# Varying a minibinder against thiopurine S-methyltransferase

The target is thiopurine S-methyltransferase from Pseudomonadota.

Target sequence: MDAQFWHDKWQRREIGFHREQINPYLPAYFPTLGLHAGQTVFLPLCGKTRDVSYFLQLGLQVVGVELSEVAVQELFADLGVQPEISDVLGMRCYQTTQLRIFVGDFFKLTAEHLGRIDAIYDRAALVALPLNMRQAYAKHLLDLSHNAPQLLITYEYDQNVVDGPPFSISRSEVQQHYGGVYAIEDLHTAEVEGGMKGKTSATESVYCLRSNE

Starting binder sequence: ETFLYKRLKRVIDEFAKEMGATDEQYDKMMEYLEKYRDDERFAFQAIFSADVLFNFTLEMIEKVDLTDEEQDRLYEMMLDLWDDMYDSLFNQ

Backbone model:
């Protein structure tokens, strides 16, 4: 088979991948942040997550960033909406009245791209990053959002047994990234059914991060 | 070494064993892979974009003299790697 056949197959695999339901911790715990309709939630490294539909149903403005344009196109297709596509400060942006997704590298995003951010939903973003990148990610996220409150979902397991992603992030590591700026509230911790990749036990944690001041 | 370098090395080792790769083919694949040994940016980007790993695979195939059957198998194995990483991240 030629390279175009395989490229098409890889793209179809990526297109078909997001069949997940809304994360159950989202409706259970996001209300803790106390947002009202018209406020803005930021989704870093959002993929084509179905979680976007939850925020839209609440009347929130949603801003995201995603590296894969294919994933962004599928997100809007799954929502059943036709976005306008433009260049905003050097980044391609797909948008409707309620949803803006920047196509590109999170580390190239600026506060000018985003505007005001009232909350951050961090699922599958921090845990997707190798250790050496997590500090830079956390610092950049704080700068972009002016320390907006966050709902953060992490996993903890023995990385000597199973490799990430998602990577194992202890509460101590969350404290290292965020404890100087946020109070960290433990909303939920539970065992992951089946553990991590069926090979080791794992816990999943949900944190609320709010400014100390 | 990045986590992705380790995963890619495992894929190449399995490919070489399964397909009976020559020492020359294996050495060329490893020479190409070594460019990414400590490349954290590549490792991060490959998780979020199938095209990043696809282009890595295409460039490796262009540098190594593989049969059509060997090329097809390498594309398939690399796609399976990407699939496993992405599924683990978004479907936990």

All structures here are computer models, and the effects on binding are estimates drawn from them, untested by experiment.

## Trial 1: F44V+L53A+D72Y

The F44V+L53A+D72Y variant is predicted to bind more weakly than the starting design, which remains the incumbent. Binder Val44 still meets target Leu129 and Met133 but misses Leu45, which phenylalanine reaches. Binder Ala53 keeps touching target Trp10. Binder Tyr72 lies against more of the target's N-terminal segment but gives up aspartate's hydrogen bonds to Trp6 and the Met1 backbone. Reduced hydrophobic bulk and lost hydrogen bonds are both plausible costs.

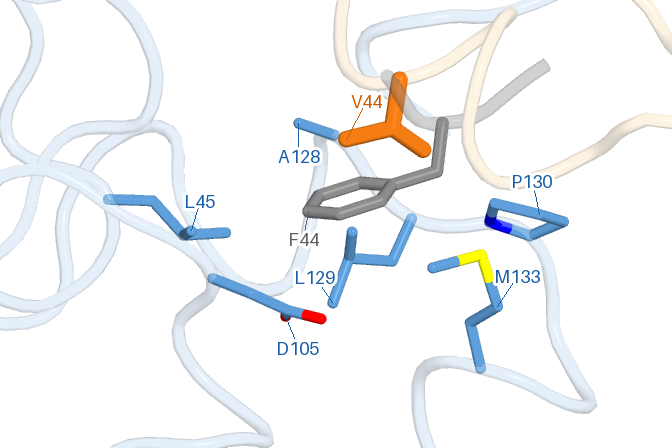
F44V near target Leu45, Leu129 and Met133, with the old side chain gray, the new one orange and target residues blue. Dashes in these pictures mark polar contacts in a single prediction; some don't hold up in repeat predictions, and the text doesn't count them.

## Trial 2: Y75M

Benchmarked against the incumbent, Y75M ranks higher for predicted binding and takes its place. In the binder's fifth helix, Tyr75 touches target Trp6, whereas Met75 touches both Trp6 and Trp10. A flexible, nonpolar side chain probably fits these indole rings better than a rigid phenol does. Nearby, the hydrogen bond to the target's Met1 backbone passes from binder Asp72 to Asp68.

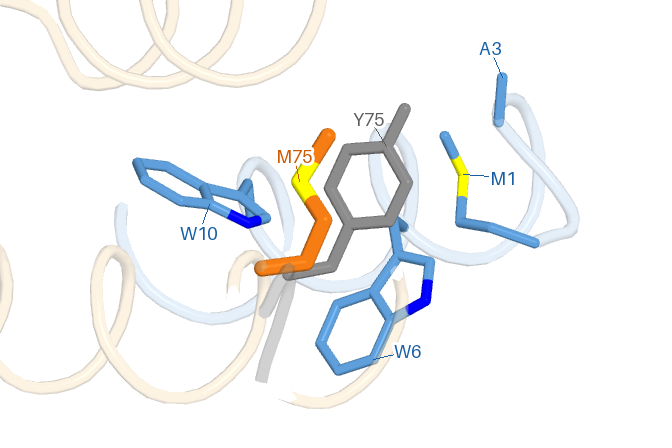
Y75M beside target Met1, Ala3, Trp6 and Trp10.

## Trial 3: L53M+L58A+L89A

As a result of L53M+L58A+L89A, predicted affinity is lost, and the incumbent stays. Binder Met53 preserves the contact with target Trp10, while binder position 58 loses only a faint brush with the target. The clearest difference is at binder position 89: leucine nestles against target Val127, Ala128 and Pro166, but alanine meets only Pro165. Underfilling this nonpolar patch may explain the decline, although L89A is not tested alone.

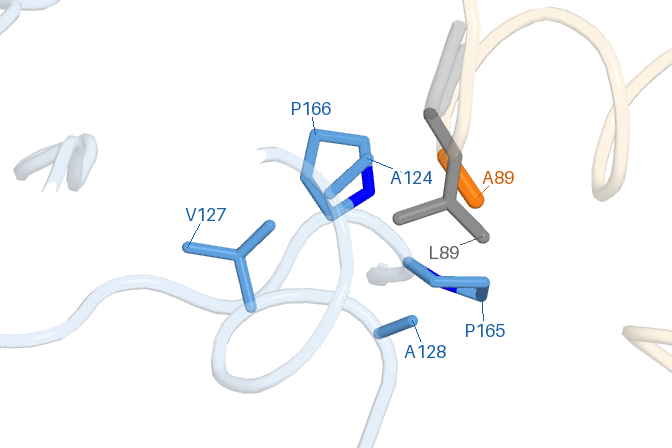
L89A among target Val127, Ala128, Pro165 and Pro166.

## Trial 4: F44W+M85L+Y86R

With F44W+M85L+Y86R introduced, modeled affinity rises, making this variant the incumbent. Trp44, in the binder's third helix, keeps phenylalanine's contacts with target Leu45, Leu129 and Met133 and extends to Asp105 and Phe107. Binder Leu85 only grazes target Pro165, where methionine makes firmer contact, and binder Arg86 replaces tyrosine against target Phe17. The larger ring filling a mostly hydrophobic pocket is an appealing explanation, but the gain belongs to the changes as a set.

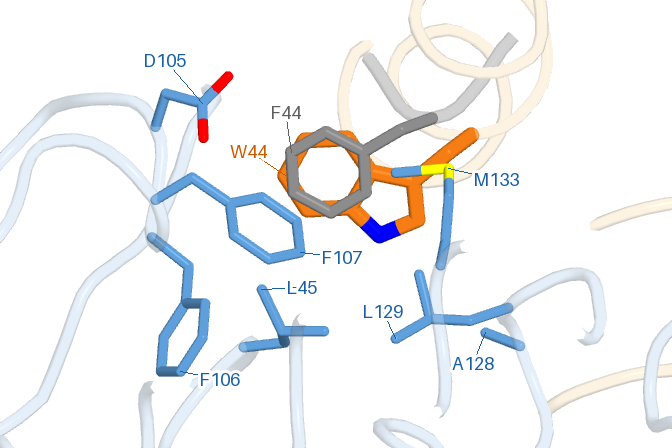
F44W among target Leu45, Asp105, Phe107, Leu129 and Met133.

## Trial 5: R41I+D51M+R86D

The predicted binding outlook for R41I+D51M+R86D is negative, so the incumbent holds. Binder Ile41 loses arginine's salt bridge to target Asp105 and finds no lasting partner. Binder Met51 trades a hydrogen bond to target His7 for contact with His7, Trp10 and Gln11, and binder Asp86 leaves target Phe17. The added nonpolar contact apparently cannot make up for these losses.

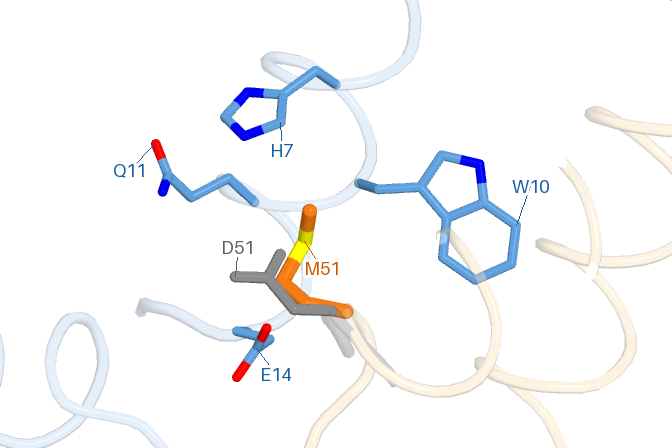
D51M near target His7, Trp10, Gln11 and Glu14.

## Trial 6: F90Q+Q92Y

Predicted binding of the F90Q+Q92Y variant is on par with that of the incumbent, which is retained. Binder position 90 moves from target Lys48, Arg123 and Ala124 toward Phe17 and Glu20. At the binder's C-terminus, Tyr92 keeps glutamine's contacts with target Tyr155 and Met196, adds Pro166, and forms backbone-mediated hydrogen bonds with Arg123, Tyr155 and Lys197. Gaining one aromatic ring may offset losing the other.

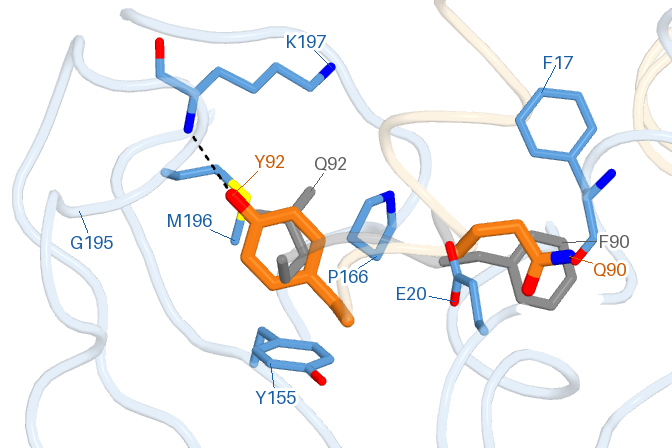
F90Q and Q92Y with target Phe17, Glu20, Tyr155, Pro166, Met196 and Lys197.

## Trial 7: I47M

Set against the incumbent, I47M ranks about equally for computed binding and is not carried forward. Isoleucine and methionine both rest against target Pro165 from the binder's third helix. The longer side chain finds no new partner, suggesting that either supplies the nonpolar cover this proline needs.

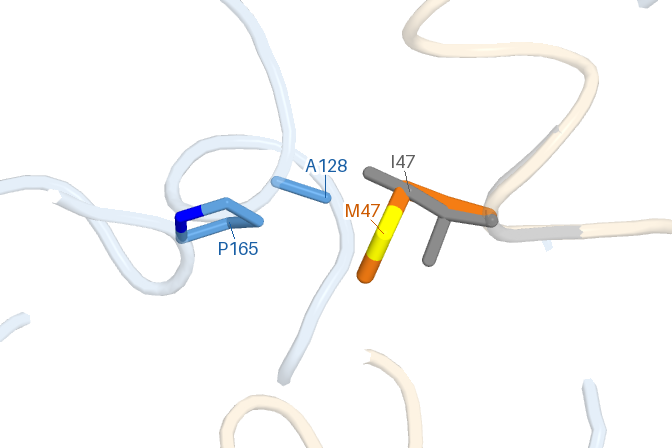
I47M beside target Ala128 and Pro165.

## Trial 8: F54M+I61P+R86T

F54M+I61P+R86T causes a large loss of predicted affinity, leaving the incumbent in place. Phe54, in the binder's fourth helix, spans target Trp6, His7 and Trp10, but methionine misses Trp6. Binder Pro61 drops isoleucine's contact with target Met1 and, lacking a backbone NH, may disrupt that helix. Binder Thr86 still touches target Phe17. Binder Asp51 also loses its hydrogen bond to target His7, suggesting a wider loosening of this region.

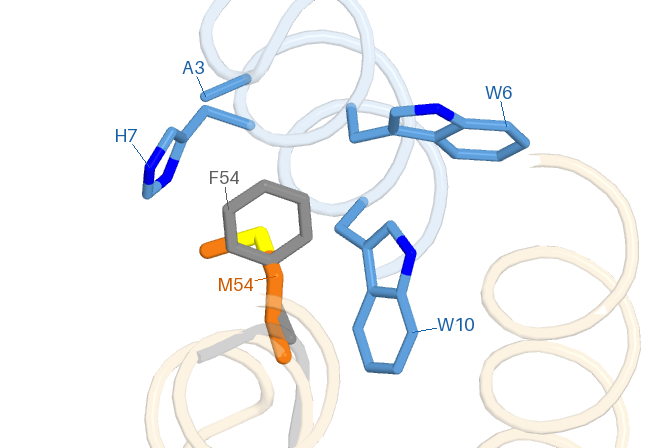
F54M next to target Trp6, His7 and Trp10.

## Trial 9: D68R+D83E

With D68R+D83E introduced, modeled affinity holds steady, and the incumbent is kept. Binder Arg68 still touches target Met1 but no longer hydrogen-bonds to its backbone. Binder Glu83 reproduces aspartate's salt bridge with target Arg13. The hydrogen bond from position 68 therefore seems dispensable, and lengthening the acid at position 83 brings no evident benefit.

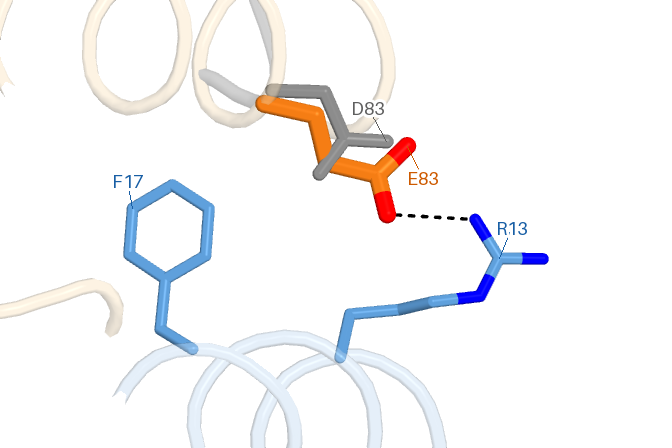
D83E near target Arg13 and Phe17.

## Trial 10: F48M+D83V

The predicted binding outlook for F48M+D83V is positive, and it becomes the incumbent. Binder Met48 retains target Leu45 and Leu67 but lets go of Ala128. Binder Val83 stays against target Arg13 without the salt bridge. Elsewhere, binder Glu40 gains a hydrogen bond to target Asn132, and binder Arg41 settles against target Phe107. The contacts do not clearly explain the improvement, since both changed positions lose interactions. Salt bridges can contribute little when water competes for both charges, which may apply here.

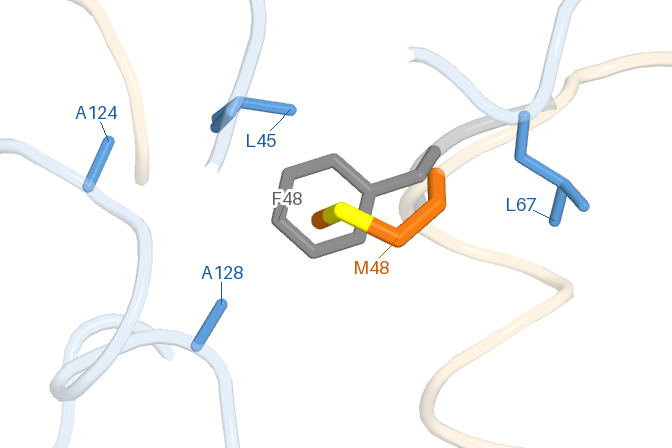
F48M among target Leu45, Leu67, Ala124 and Ala128.

## Trial 11: A50K+L58F+L89A

The A50K+L58F+L89A variant is predicted to bind far more weakly than the incumbent and is discarded. Binder Ala50 sits against target Glu14 and hydrogen-bonds to it through its backbone. Lysine instead bonds to the target backbone at Trp10, Gln11 and Arg13, while neighboring binder Asp51 loses its bond to target His7. Binder Phe58 firms up contact with target Met1 and Ala3, and binder Ala89 again withdraws from target Ala128 and Pro166. New contacts can evidently accompany a poorer fit.

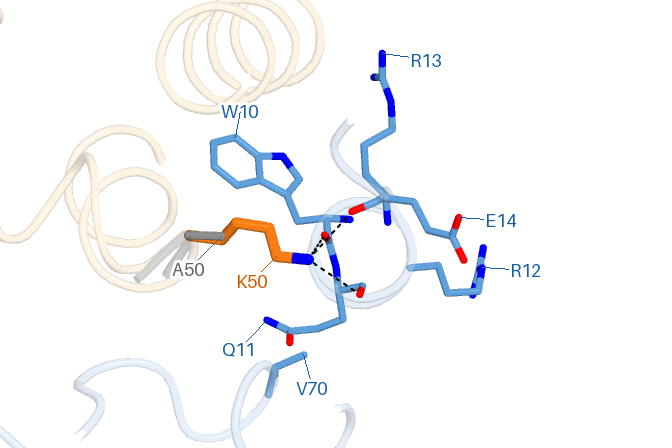
A50K beside target Trp10, Gln11, Arg13 and Glu14.

## Trial 12: F54I+M78F+N91E

Benchmarked against the incumbent, F54I+M78F+N91E ranks far lower for predicted binding and is dropped. Binder Ile54, like methionine earlier, misses target Trp6. Binder Phe78 keeps contact with target Trp10, but binder Met75 loses it, perhaps through crowding. Binder Glu91 forfeits asparagine's hydrogen bond to target Glu20, which a like charge would repel. Both replacements of binder Phe54 accompany large declines, implicating its ring, though neither is isolated.

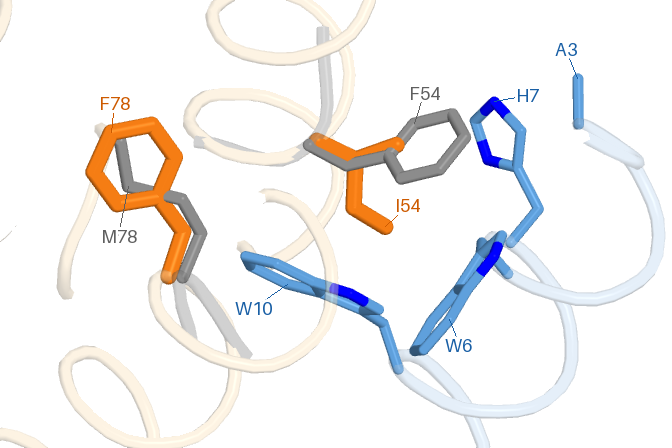
F54I and M78F near target Trp6, His7 and Trp10.

## Trial 13: R41M+W82K

As a result of R41M+W82K, computed affinity is lost, so the incumbent stands. Binder Met41 touches target Met133 instead of Asp105 and Phe107, and binder Gln45 also loses its hydrogen bond to Asp105. Binder Trp82 covers target Trp10, Glu14 and Phe17; lysine keeps Trp10 and forms a salt bridge with Glu14 but misses Phe17. The new ion pair seems a poor exchange for the old one and a broad aromatic surface.

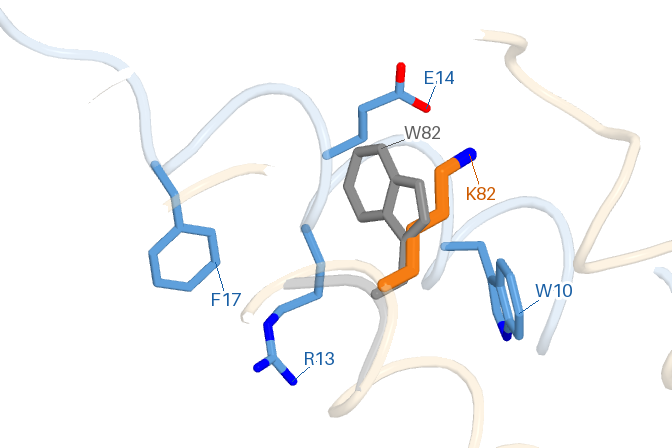
W82K among target Trp10, Arg13, Glu14 and Phe17.

## Trial 14: L79Q+Q92E

With L79Q+Q92E introduced, predicted affinity falls, and the incumbent is unchanged. Binder Gln79 keeps target Lys9 and Trp10 and hydrogen-bonds to the Lys9 backbone, but loses leucine's contact with Arg13. Binder Glu92 abandons target Tyr155, Pro166 and Met196 and ends up near the similarly charged Glu20. That largely nonpolar patch accommodates glutamine or tyrosine but probably disfavors a carboxylate.

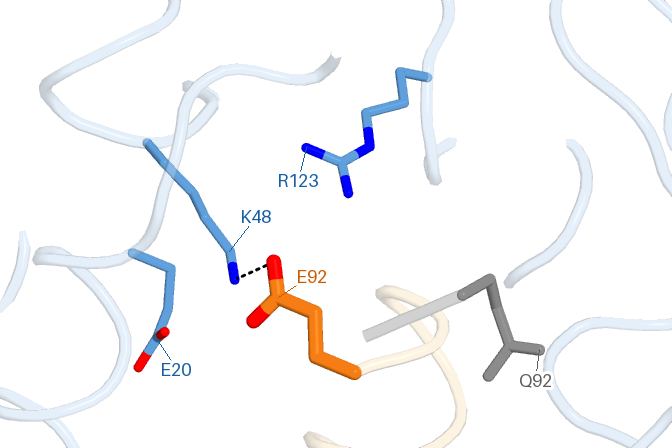
Q92E near target Glu20, Lys48 and Arg123, with the old binder laid onto the new pose.

## Trial 15: W44K

The predicted binding outlook for W44K is strongly negative, and the incumbent remains. Binder Trp44 sits among target Asp105, Phe106, Phe107, Ala128, Leu129 and Met133. With lysine there, the model cannot place the binder reliably, so no new contacts can be trusted. Removing the ring and introducing a charge into this mostly hydrophobic pocket probably costs the binder an anchor, despite the nearby aspartate.

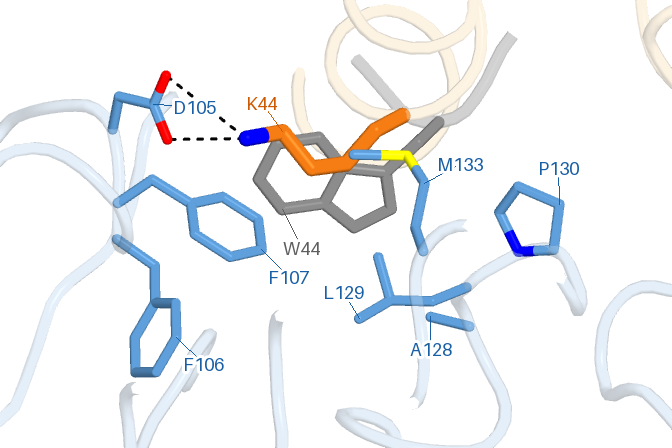
W44K with target Asp105, Phe106, Phe107, Leu129 and Met133.

## The final design

The best design is the one from trial 10, carrying F44W+F48M+Y75M+D83V+M85L+Y86R. Its interface is modeled with confidence, and its predicted binding is far better than that of the starting design.

Final binder sequence: ETFLYKRLKRVIDEFAKEMGATDEQYDKMMEYLEKYRDDERFAWQAIMSADVLFNFTLEMIEKVDLTDEEQDRLMEMMLDLWVDLRDSLFNQ

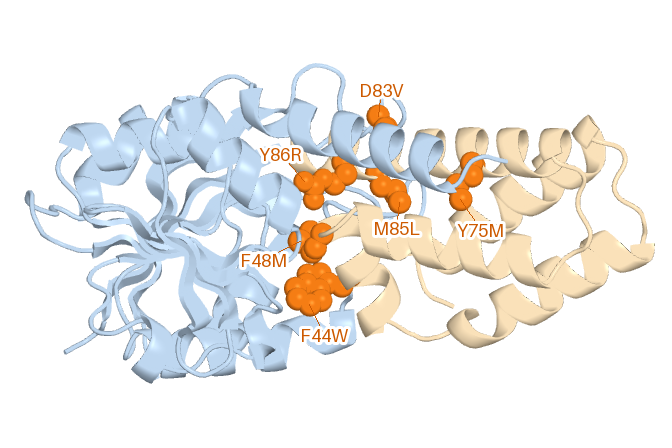
The final complex, with the target pale blue, the binder pale orange and side chains that differ from the start as orange spheres.

## What this target wants from a binder

The predictions favor covering two hydrophobic regions. The target pocket lined by Phe106, Phe107, Leu129 and Met133 suits a large aromatic at binder position 44, with tryptophan in the best design. The target's Trp6 and Trp10 suit flexible methionine at binder position 75 and, apparently, phenylalanine at 54.

Other preferences are less certain because they come from combined changes. They include binder Arg41 opposite target Asp105, Asp51 opposite target His7, a small residue at 50, Trp82 across target Trp10 and Phe17, and Leu89 against target Ala128 and Pro166. Binder position 47 accepts isoleucine or methionine, and positions 48 and 83 accommodate methionine and valine together, with no need for a salt bridge to target Arg13.

The predictions argue most directly against lysine at binder position 44. They also discourage shrinking positions 44, 54 or 89, placing proline in the binder's fourth helix, and adding acidic side chains at the binder's C-terminus, near target Glu20.